# Side-chain replacements in an antibody Fv against cytochrome c6

This site on cytochrome c6 from Rhodobacterales posed a problem of mixed chemistry. Its helices were rich in alanine, which offers little more than a methyl group to pack against, while glutamate and aspartate side chains lay among those helices and the adjoining loops. A binder had to cover a surface of small side chains and also supply partners for any carboxylates it took out of water.

Target sequence: MRGLLLAFILAAPPSFADHLFEDRDIATGAALYAENCAACHGAELQGQPDWRTPGTDGVLPAPPHDVTGHTWHHDTPMLMAYTLDGGQATLEARGVTGFKSGMPAFRDTLSEDDVLDILAYIRASWPVEAQNVQRQRTHGAD

Starting antibody Fv: VH: QVQLVQSGAEVKKPGASVKVSCKAFGYTFTTYRIHWVRQAPGQGLEWVGWIRPKDGRTNYAQKFQGRVTMTRDTSISTAYMELSRLRSDDTAVYYCARLGLETSALAIWGQGTMVTVSS VL: DIQMTQSPSSVSASVGDRVTIACRASESVKRALNWYQQRPGKAPQLLIYAASNLASGVPSRFSGSGSGTDFTLTINSLQPEDFATYYCQQKLAGRMTFGGGTKLEIK

This is the structural model for those sequences.
């Protein structure tokens, strides 16, 4: 009786892991983040000051990639497209109009595997709760 | 500690090729891209491209596309840059460089390799 | 590739002077802008990264500012060791472009 509930309450460790990230190279992800992302998103994933306020050009500054931002609110395919194809093209493909994105396209300099390594590094900075929310966005509730 | 050591000076004739080496010490070679930057005598710095040693992927500046080839040998932690169809205006010091993790910029530089192209 | 324009191409100044060097990008590079110092016969050395952060060991008389397309390196109270050539460099989206350089000479 209690044993079955306790097993469920303890939560099976690997079943909440996201298979897209399980064998990713975090060290390479950190190096790629430093080279490609940190100048805008911050070396400590903290984003730019006043990132919620559009600049004079109507573009928002780079948001945090840590838990205080909204990266973990999006599914992995969206994050991949946003990085590889740039923010403007991704938003337009999803029918979003009237919004200006300053996120450049990286497809010429990052592979899909590179972006997965970067995302694995970013994801490792989040509390488990945020990791699970992001995983569910990608795969649905299990 | 972290160090990049390059091959020695080269003298070439126009139309030849040159291959410069860059040996890495003090870190995991496959983790970081190796950048190549050149500087003609009395001139500014010019980015040539990078190689990712882990998988050999490269990215070249438009000016060098079609003439530059970057390779590596992970067993000896060495990156290579080969420039073909040399012209006299390819005379330059060629540097390899690596990103400094905390700075997000090229903080670690090799000593440079002088390549002279003359008839 | 993004074009980077530095000005002036050279400047003469005295020890103790304040010098300002400008760098302009052909399109926005956000804050992905670095500054390097190069002394004659030496490899470049990093001064400033991400527009305004001093690299380790760089004296506080150096400062960087700007974002988007317009950037400035300022050297307050020049010292004898500051007479060198200075380069800006963008690295947006994984590619790099250097400015043409500014040679700082002793007057």
């Amino acid at each position: 009786m209690r044993g079955l509930l306790l097993a469920f309450i303890l939560a099976a460790p690997p079943s909440f892991a996201d298979h897209l990230f399980e064998d990713r190279d975090i060290a390479t992800g950190a190096a790629l983040y430093a080279e490609n992302c940190a100048a805008c998103h911050g070396a400590e994933l903290q984003g730019q000051p006043d990132w919620r306020t559009p600049g004079t050009d109507g573009v928002l500054p780079a948001p945090p990639h840590d838990v205080t931002g909204h990266t973990w609110h999006h599914d992995t395919p969206m994050l991949m497209a946003y990085t590889l194809d740039g923010g403007q093209a991704t938003l337009e493909a999803r029918g979003v109009t009237g919004f200006k994105s300053g996120m450049p396209a990286f497809r010429d300099t990052l592979s899909e595997d590179d972006v997965l390594d970067i995302l694995a590094y970013i994801r490792a900075s989040w509390p488990v709760e945020a990791q699970n929310v992001q995983r569910q966005r990608t795969h649905g509730a299990d | 500690q972290v160090q990049l050591v390059q091959s020695g000076a080269e003298v070439k004739k126009p139309g030849a090729s040159v291959k410069v080496s860059c040996k890495a010490f003090g870190y995991t070679f496959t983790t970081y891209r190796i950048h190549w930057v050149r500087q003609a005598p009395g001139q500014g710095l010019e980015w040539v491209g990078w190689i990712r040693p882990k998988d050999g992927r490269t990215n070249y500046a438009q000016k060098f596309q079609g003439r530059v080839t970057m390779t590596r040998d992970t067993s000896i932690s060495t990156a290579y840059m080969e420039l073909s169809r040399l012209r006299s205006d390819d005379t330059a010091v060629y540097y390899c460089a690596r990103l400094g993790l905390e700075t997000s910029a090229l903080a670690i530089w090799g000593q440079g390799t002088m390549v002279t192209v003359s008839s | 590739d993004i074009q980077m324009t530095q000005s002036p191409s050279s400047v003469s100044a005295s020890v103790g002077d304040r010098v300002t060097i400008a760098c302009r990008a052909s399109e926005s590079v956000k804050r992905a802008l670095n500054w390097y110092q190069q002394r004659p016969g030496k490899a470049p050395q990093l001064l400033i990264y991400a527009a305004s952060n001093l690299a380790s060991g760089v004296p506080s008389r150096f400062s960087g500012s700007g974002s988007g397309t317009d950037f400035t390196l300022t050297i307050n109270s020049l010292q004898p060791e500051d007479f060198a050539t200075y380069y800006c460099q963008q690295k947006l989206a994984g590619r790099m472009t250097f400015g043409g350089g500014t040679k700082l000479e002793i007057k």

All structures were computed, and every statement about binding rests on a prediction for the modelled interface, not on a measurement. Binder residues carry the prefix H: for the heavy chain or L: for the light chain, and target residues have no prefix. Numbering is sequential along each chain and follows no antibody convention. Each design was made from the parent sequence, meaning the best one up to that point, and was compared with it.

## Design 1: H:L101V

The replacement H:L101V, in CDR-H3, was predicted to destabilize the complex severely. The leucine had made no steady contact with the target, yet with valine the Fv could not be placed reliably. Valine is shorter and branches next to the backbone, so it may have altered the shape of the loop, but the contacts did not explain the result. The starting Fv remained the parent sequence.

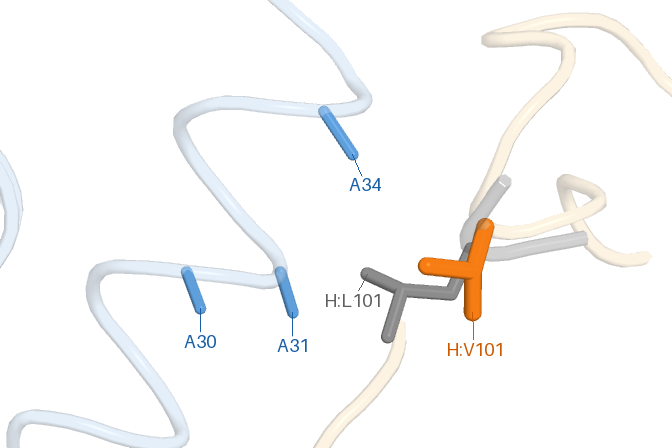
H:L101V with target residues A30, A31 and A34, showing the old side chain in gray, the new one in orange and the target residues in blue. In every panel, a dashed line is a polar contact in that particular model; the discussion ignores those that don't recur across predictions.

## Design 2: L:A32F

The calculation strongly disfavored L:A32F, in CDR-L1. The alanine had only grazed target A39, and the phenylalanine variant gave no dependable bound structure. A plausible reading was that the space beside A39 could hold a methyl group but had no room for an aromatic ring. The replacement was dropped.

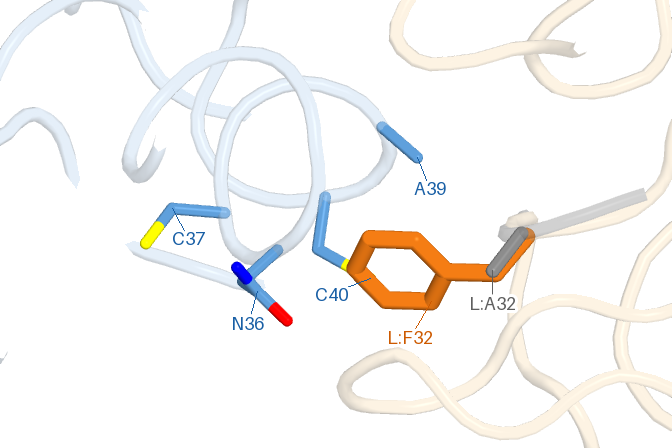
L:A32F superimposed on the parent's pose, with target residues N36, C37, A39 and C40.

## Design 3: H:L99I

With H:L99I in CDR-H3, the Fv was expected to be a much stronger binder. Leucine had rested against target E35, whereas isoleucine lay against both A34 and E35. The two residues are isomers of similar hydrophobicity, which pointed to shape as the cause: a branch nearer the backbone may have fitted this turn of helix more closely. E35 also formed a salt bridge with H:R33 and a hydrogen bond with H:H35, and close nonpolar packing can shelter such bonds from water. This design became the parent sequence.

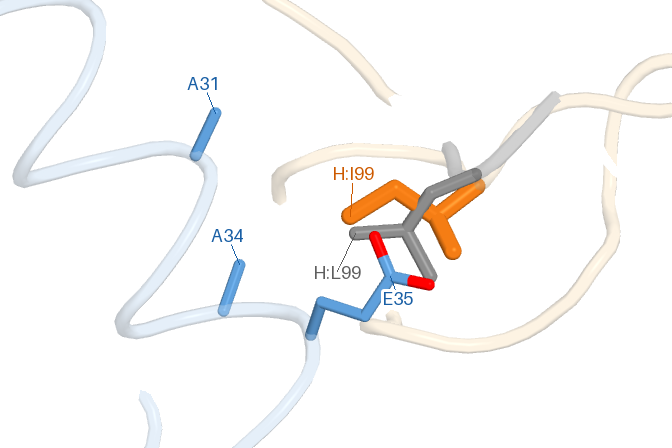
H:L99I with target residues A31, A34 and E35.

## Design 4: L:L33F

L:L33F, in CDR-L1, gave a better predicted binder. Neither leucine nor phenylalanine held a steady contact with the target. Elsewhere, L:K91 stopped packing against E35 and L:R95 against T109, so the contacts offered no explanation for the gain. A side chain at this position usually points into the light-chain core, and the larger ring may have adjusted the loops from beneath. The replacement was carried forward along with H:L99I.

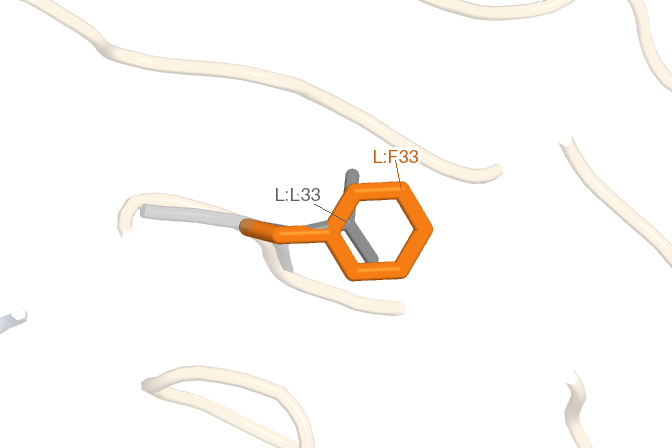
L:L33F, with no target residue near enough to be drawn.

## Design 5: H:I99R

H:I99R produced a far poorer predicted binder. Isoleucine had packed against A34 and E35, but with arginine no trustworthy arrangement of the two proteins emerged. Although a positive charge near a glutamate can look attractive, E35 already had H:R33 and H:H35 as partners. The long, charged side chain probably crowded a space better suited to a compact hydrocarbon. The parent sequence kept its isoleucine.

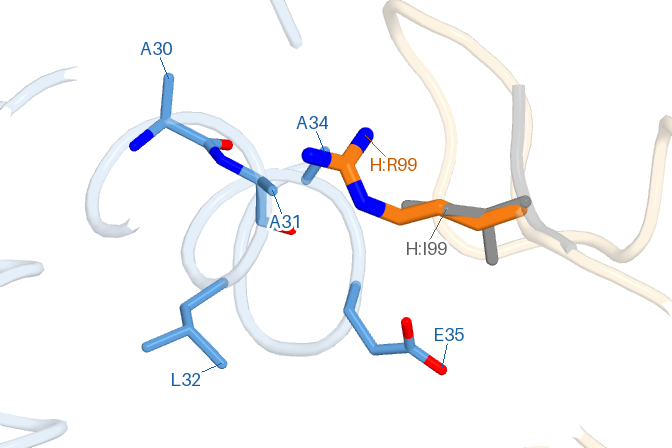
H:I99R superimposed on the parent's pose, with target residues A30, A31, L32, A34 and E35.

## Design 6: L:K91F

The CDR-L3 replacement L:K91F left the predicted stability of the complex about the same. Lysine had donated a hydrogen bond to the backbone of E35. Phenylalanine could not do this and leaned on A39 instead. At the same time, H:S104 gained packing against E35 while H:R33 lost it. The exchange of a polar bond for nonpolar contact appeared to break even, and lysine was retained.

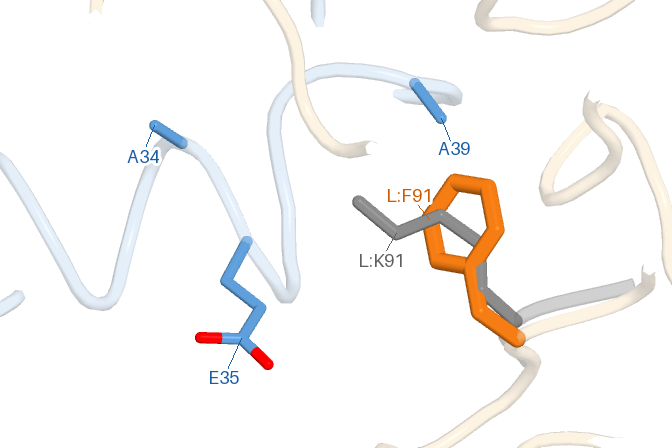
L:K91F with target residues A34, E35 and A39.

## Design 7: L:A50K

A weaker binder was expected from L:A50K, in CDR-L2. Alanine had sat against A39, and the longer lysine reached both A38 and A39. L:R95 also recovered its packing against T109, but L:R31 lost its hydrogen bond to Q48. The added contact may not have repaid that loss, or the cost of bringing a charge up to alanines that could not neutralize it. The parent sequence was unchanged.

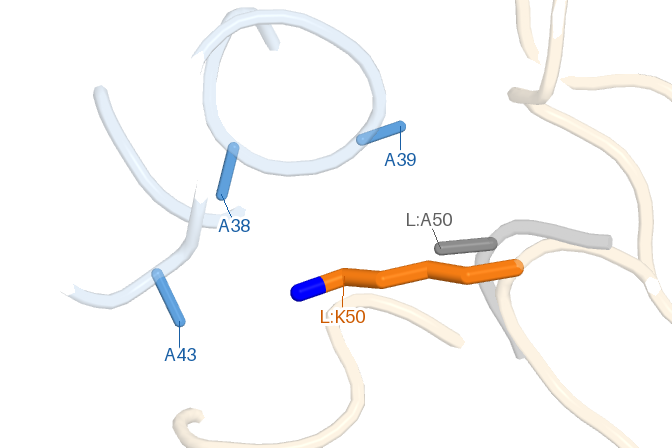
L:A50K with target residues A38, A39 and A43.

## Design 8: H:S104G

H:S104G, in CDR-H3, was predicted to stabilize the complex. Serine had packed against A34 and hydrogen-bonded to its backbone, whereas glycine merely brushed A34 and E35. Packing of H:R33 against E35 and of H:I99 against A34 disappeared too, so the contacts did not account for the improvement. Glycine can adopt backbone angles that are costly for other residues, and it may have let the loop settle against the helix with less strain. The replacement joined H:L99I/L:L33F in the parent sequence.

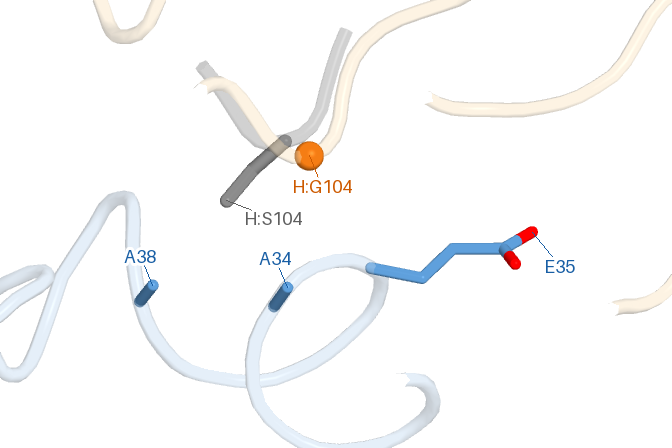
H:S104G with target residues A34, E35 and A38.

## Design 9: L:L92Y

The calculation neither favored nor disfavored L:L92Y, in CDR-L3. Leucine and tyrosine both lay against P104 in a target loop, although the neighboring L:A93 lost its packing against F106 in the variant. A proline ring can pair with aliphatic or aromatic groups, and here the larger side chain seemed to bring no net benefit. Leucine stayed.

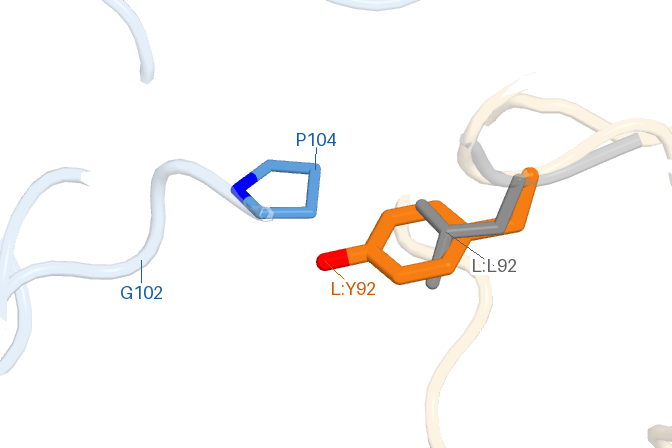
L:L92Y with target residues G102 and P104.

## Design 10: L:R95K

With L:R95K, also in CDR-L3, the Fv was expected to bind about as well as the parent sequence. Arginine had made only glancing contact with T109, while lysine packed against it. The positive charge was conserved and neither residue formed a salt bridge with the target, which may be why the closer contact mattered little. The replacement was not carried forward.

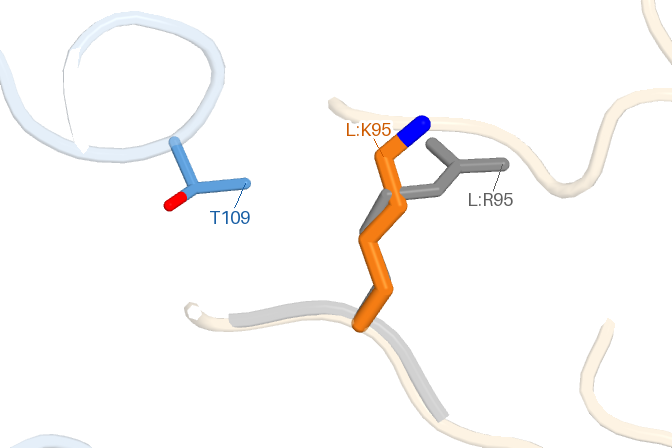
L:R95K with target residue T109.

## Design 11: L:K91N

L:K91N made no appreciable difference to predicted binding. The shorter asparagine scarcely reached E35, and the hydrogen bond that lysine had made to its backbone was gone. Together with L:K91F, this suggested that the bond contributed little on balance, since charged, aromatic and small polar residues had performed alike. The parent sequence again kept lysine.

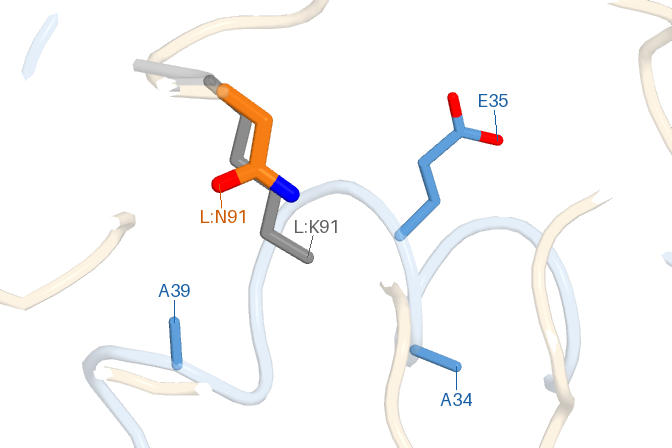
L:K91N with target residues A34, E35 and A39.

## Design 12: H:R52L

The replacement H:R52L, in CDR-H2, was predicted neither to stabilize nor to destabilize the complex. Arginine had packed against D114 and formed a salt bridge with it. Leucine hardly touched that aspartate, while H:K54 gained packing against D25. In the parent sequence H:R57 also paired with D114, so the bridge from H:R52 may have been partly redundant. Arginine was retained.

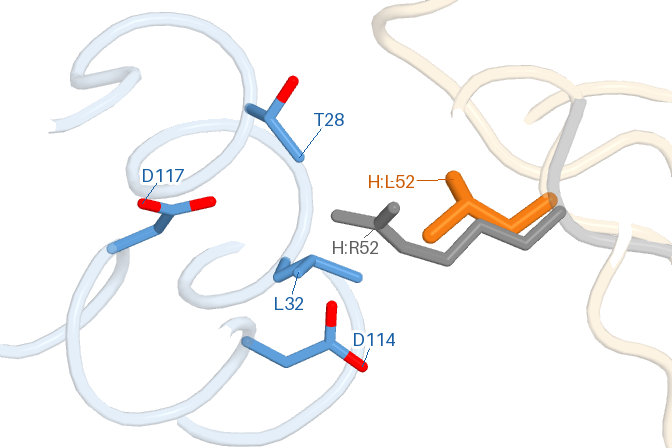
H:R52L with target residues T28, L32, D114 and D117.

## Design 13: L:R31Y

L:R31Y, in CDR-L1, gave a predicted binder on a par with the parent sequence. Arginine had hydrogen-bonded to Q48, and tyrosine packed against the same residue. Glutamine offers both polar atoms and a flat amide face, so the two kinds of contact may have been of similar value. The replacement was set aside.

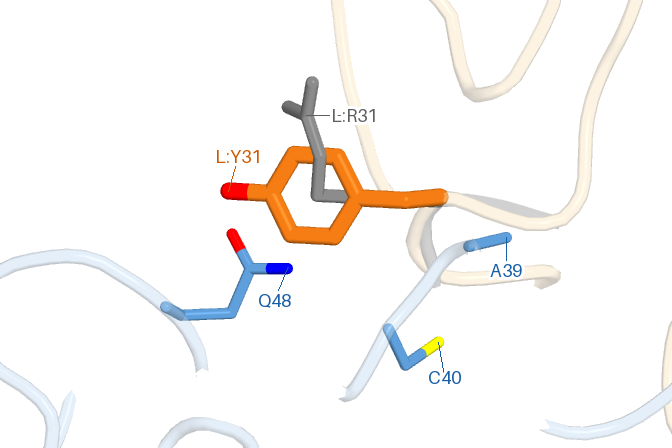
L:R31Y with target residues A39, C40 and Q48.

## Design 14: H:L101V

On the parent sequence carrying H:L99I/H:S104G/L:L33F, the replacement H:L101V was roughly neutral in the calculation. Leucine now packed against A30, and valine only skimmed A30 and A34. The same replacement had been strongly disfavored in the starting Fv. The intervening changes may have seated CDR-H3 well enough to tolerate a shorter side chain, although none of them could be credited individually. Leucine was kept.

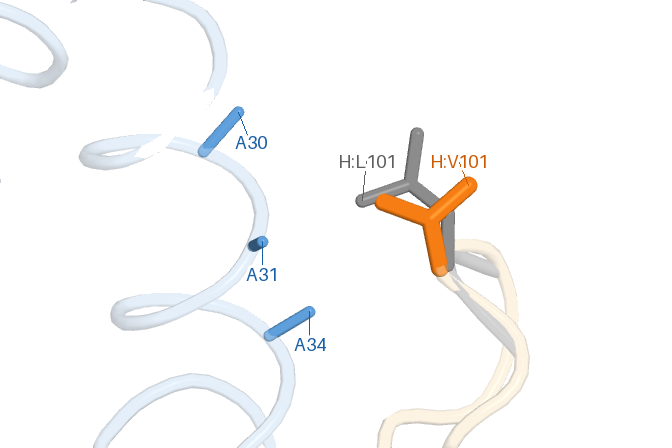
H:L101V with target residues A30, A31 and A34.

## The H:L99I/H:S104G/L:L33F complex

Design 8, carrying H:L99I/H:S104G/L:L33F, ranked best in the series. It was expected to be a much stronger binder than the starting Fv, and its interface was modelled with confidence.

Its sequence: VH: QVQLVQSGAEVKKPGASVKVSCKAFGYTFTTYRIHWVRQAPGQGLEWVGWIRPKDGRTNYAQKFQGRVTMTRDTSISTAYMELSRLRSDDTAVYYCARIGLETGALAIWGQGTMVTVSS VL: DIQMTQSPSSVSASVGDRVTIACRASESVKRAFNWYQQRPGKAPQLLIYAASNLASGVPSRFSGSGSGTDFTLTINSLQPEDFATYYCQQKLAGRMTFGGGTKLEIK

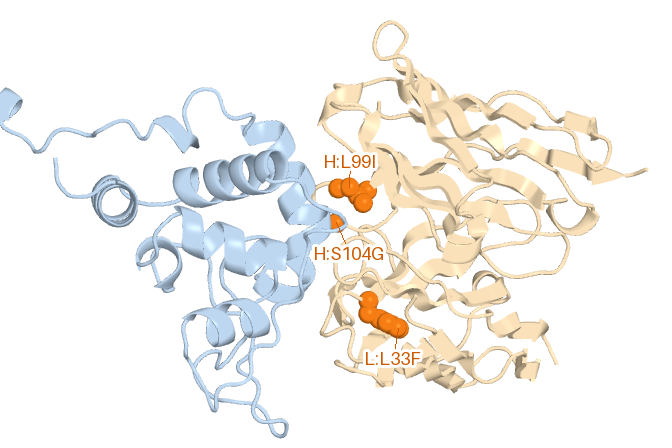
The whole complex, with the target in pale blue, the binder in pale orange and the side chains that differ from the start (H:L99I/H:S104G/L:L33F) as orange spheres.

## What the predictions favored at this site

The favored interface was organized around target E35. Its carboxylate took a salt bridge from H:R33 and a hydrogen bond from H:H35, while H:I99 packed alongside. On the same helix, H:T31, H:L101 and H:Y32 covered A27, A30 and A31, respectively. Basic residues of CDR-H2 met the target's aspartates, with H:K54 pairing with D25 and D117, and H:R52 and H:R57 with D114.

The target loop from G102 to T109 was held by both chains, through packing from L:K30, L:L92, L:A93 and H:W50 and through hydrogen bonds from H:R33, H:N59 and L:A93. Many of these binder residues, including H:R33 and H:H35, were never varied, so their importance was inferred from the modelled structure alone.

Among the positions tested, the predictions favored isoleucine at H:99, glycine at H:104, phenylalanine at L:33 away from direct contact, and alanine at L:32 and L:50, facing A39. Leucine was the safer residue at H:101, where tolerance of valine depended on the rest of the sequence. L:31, L:91, L:92, L:95 and H:52 accepted the alternatives tried without a predicted gain. The changes to avoid were a bulky ring at L:32 and a long, positively charged side chain at H:99 or L:50. Overall, the calculation favored a binder that met the alanine-rich surface with compact, uncharged side chains and kept polar partners on the carboxylates.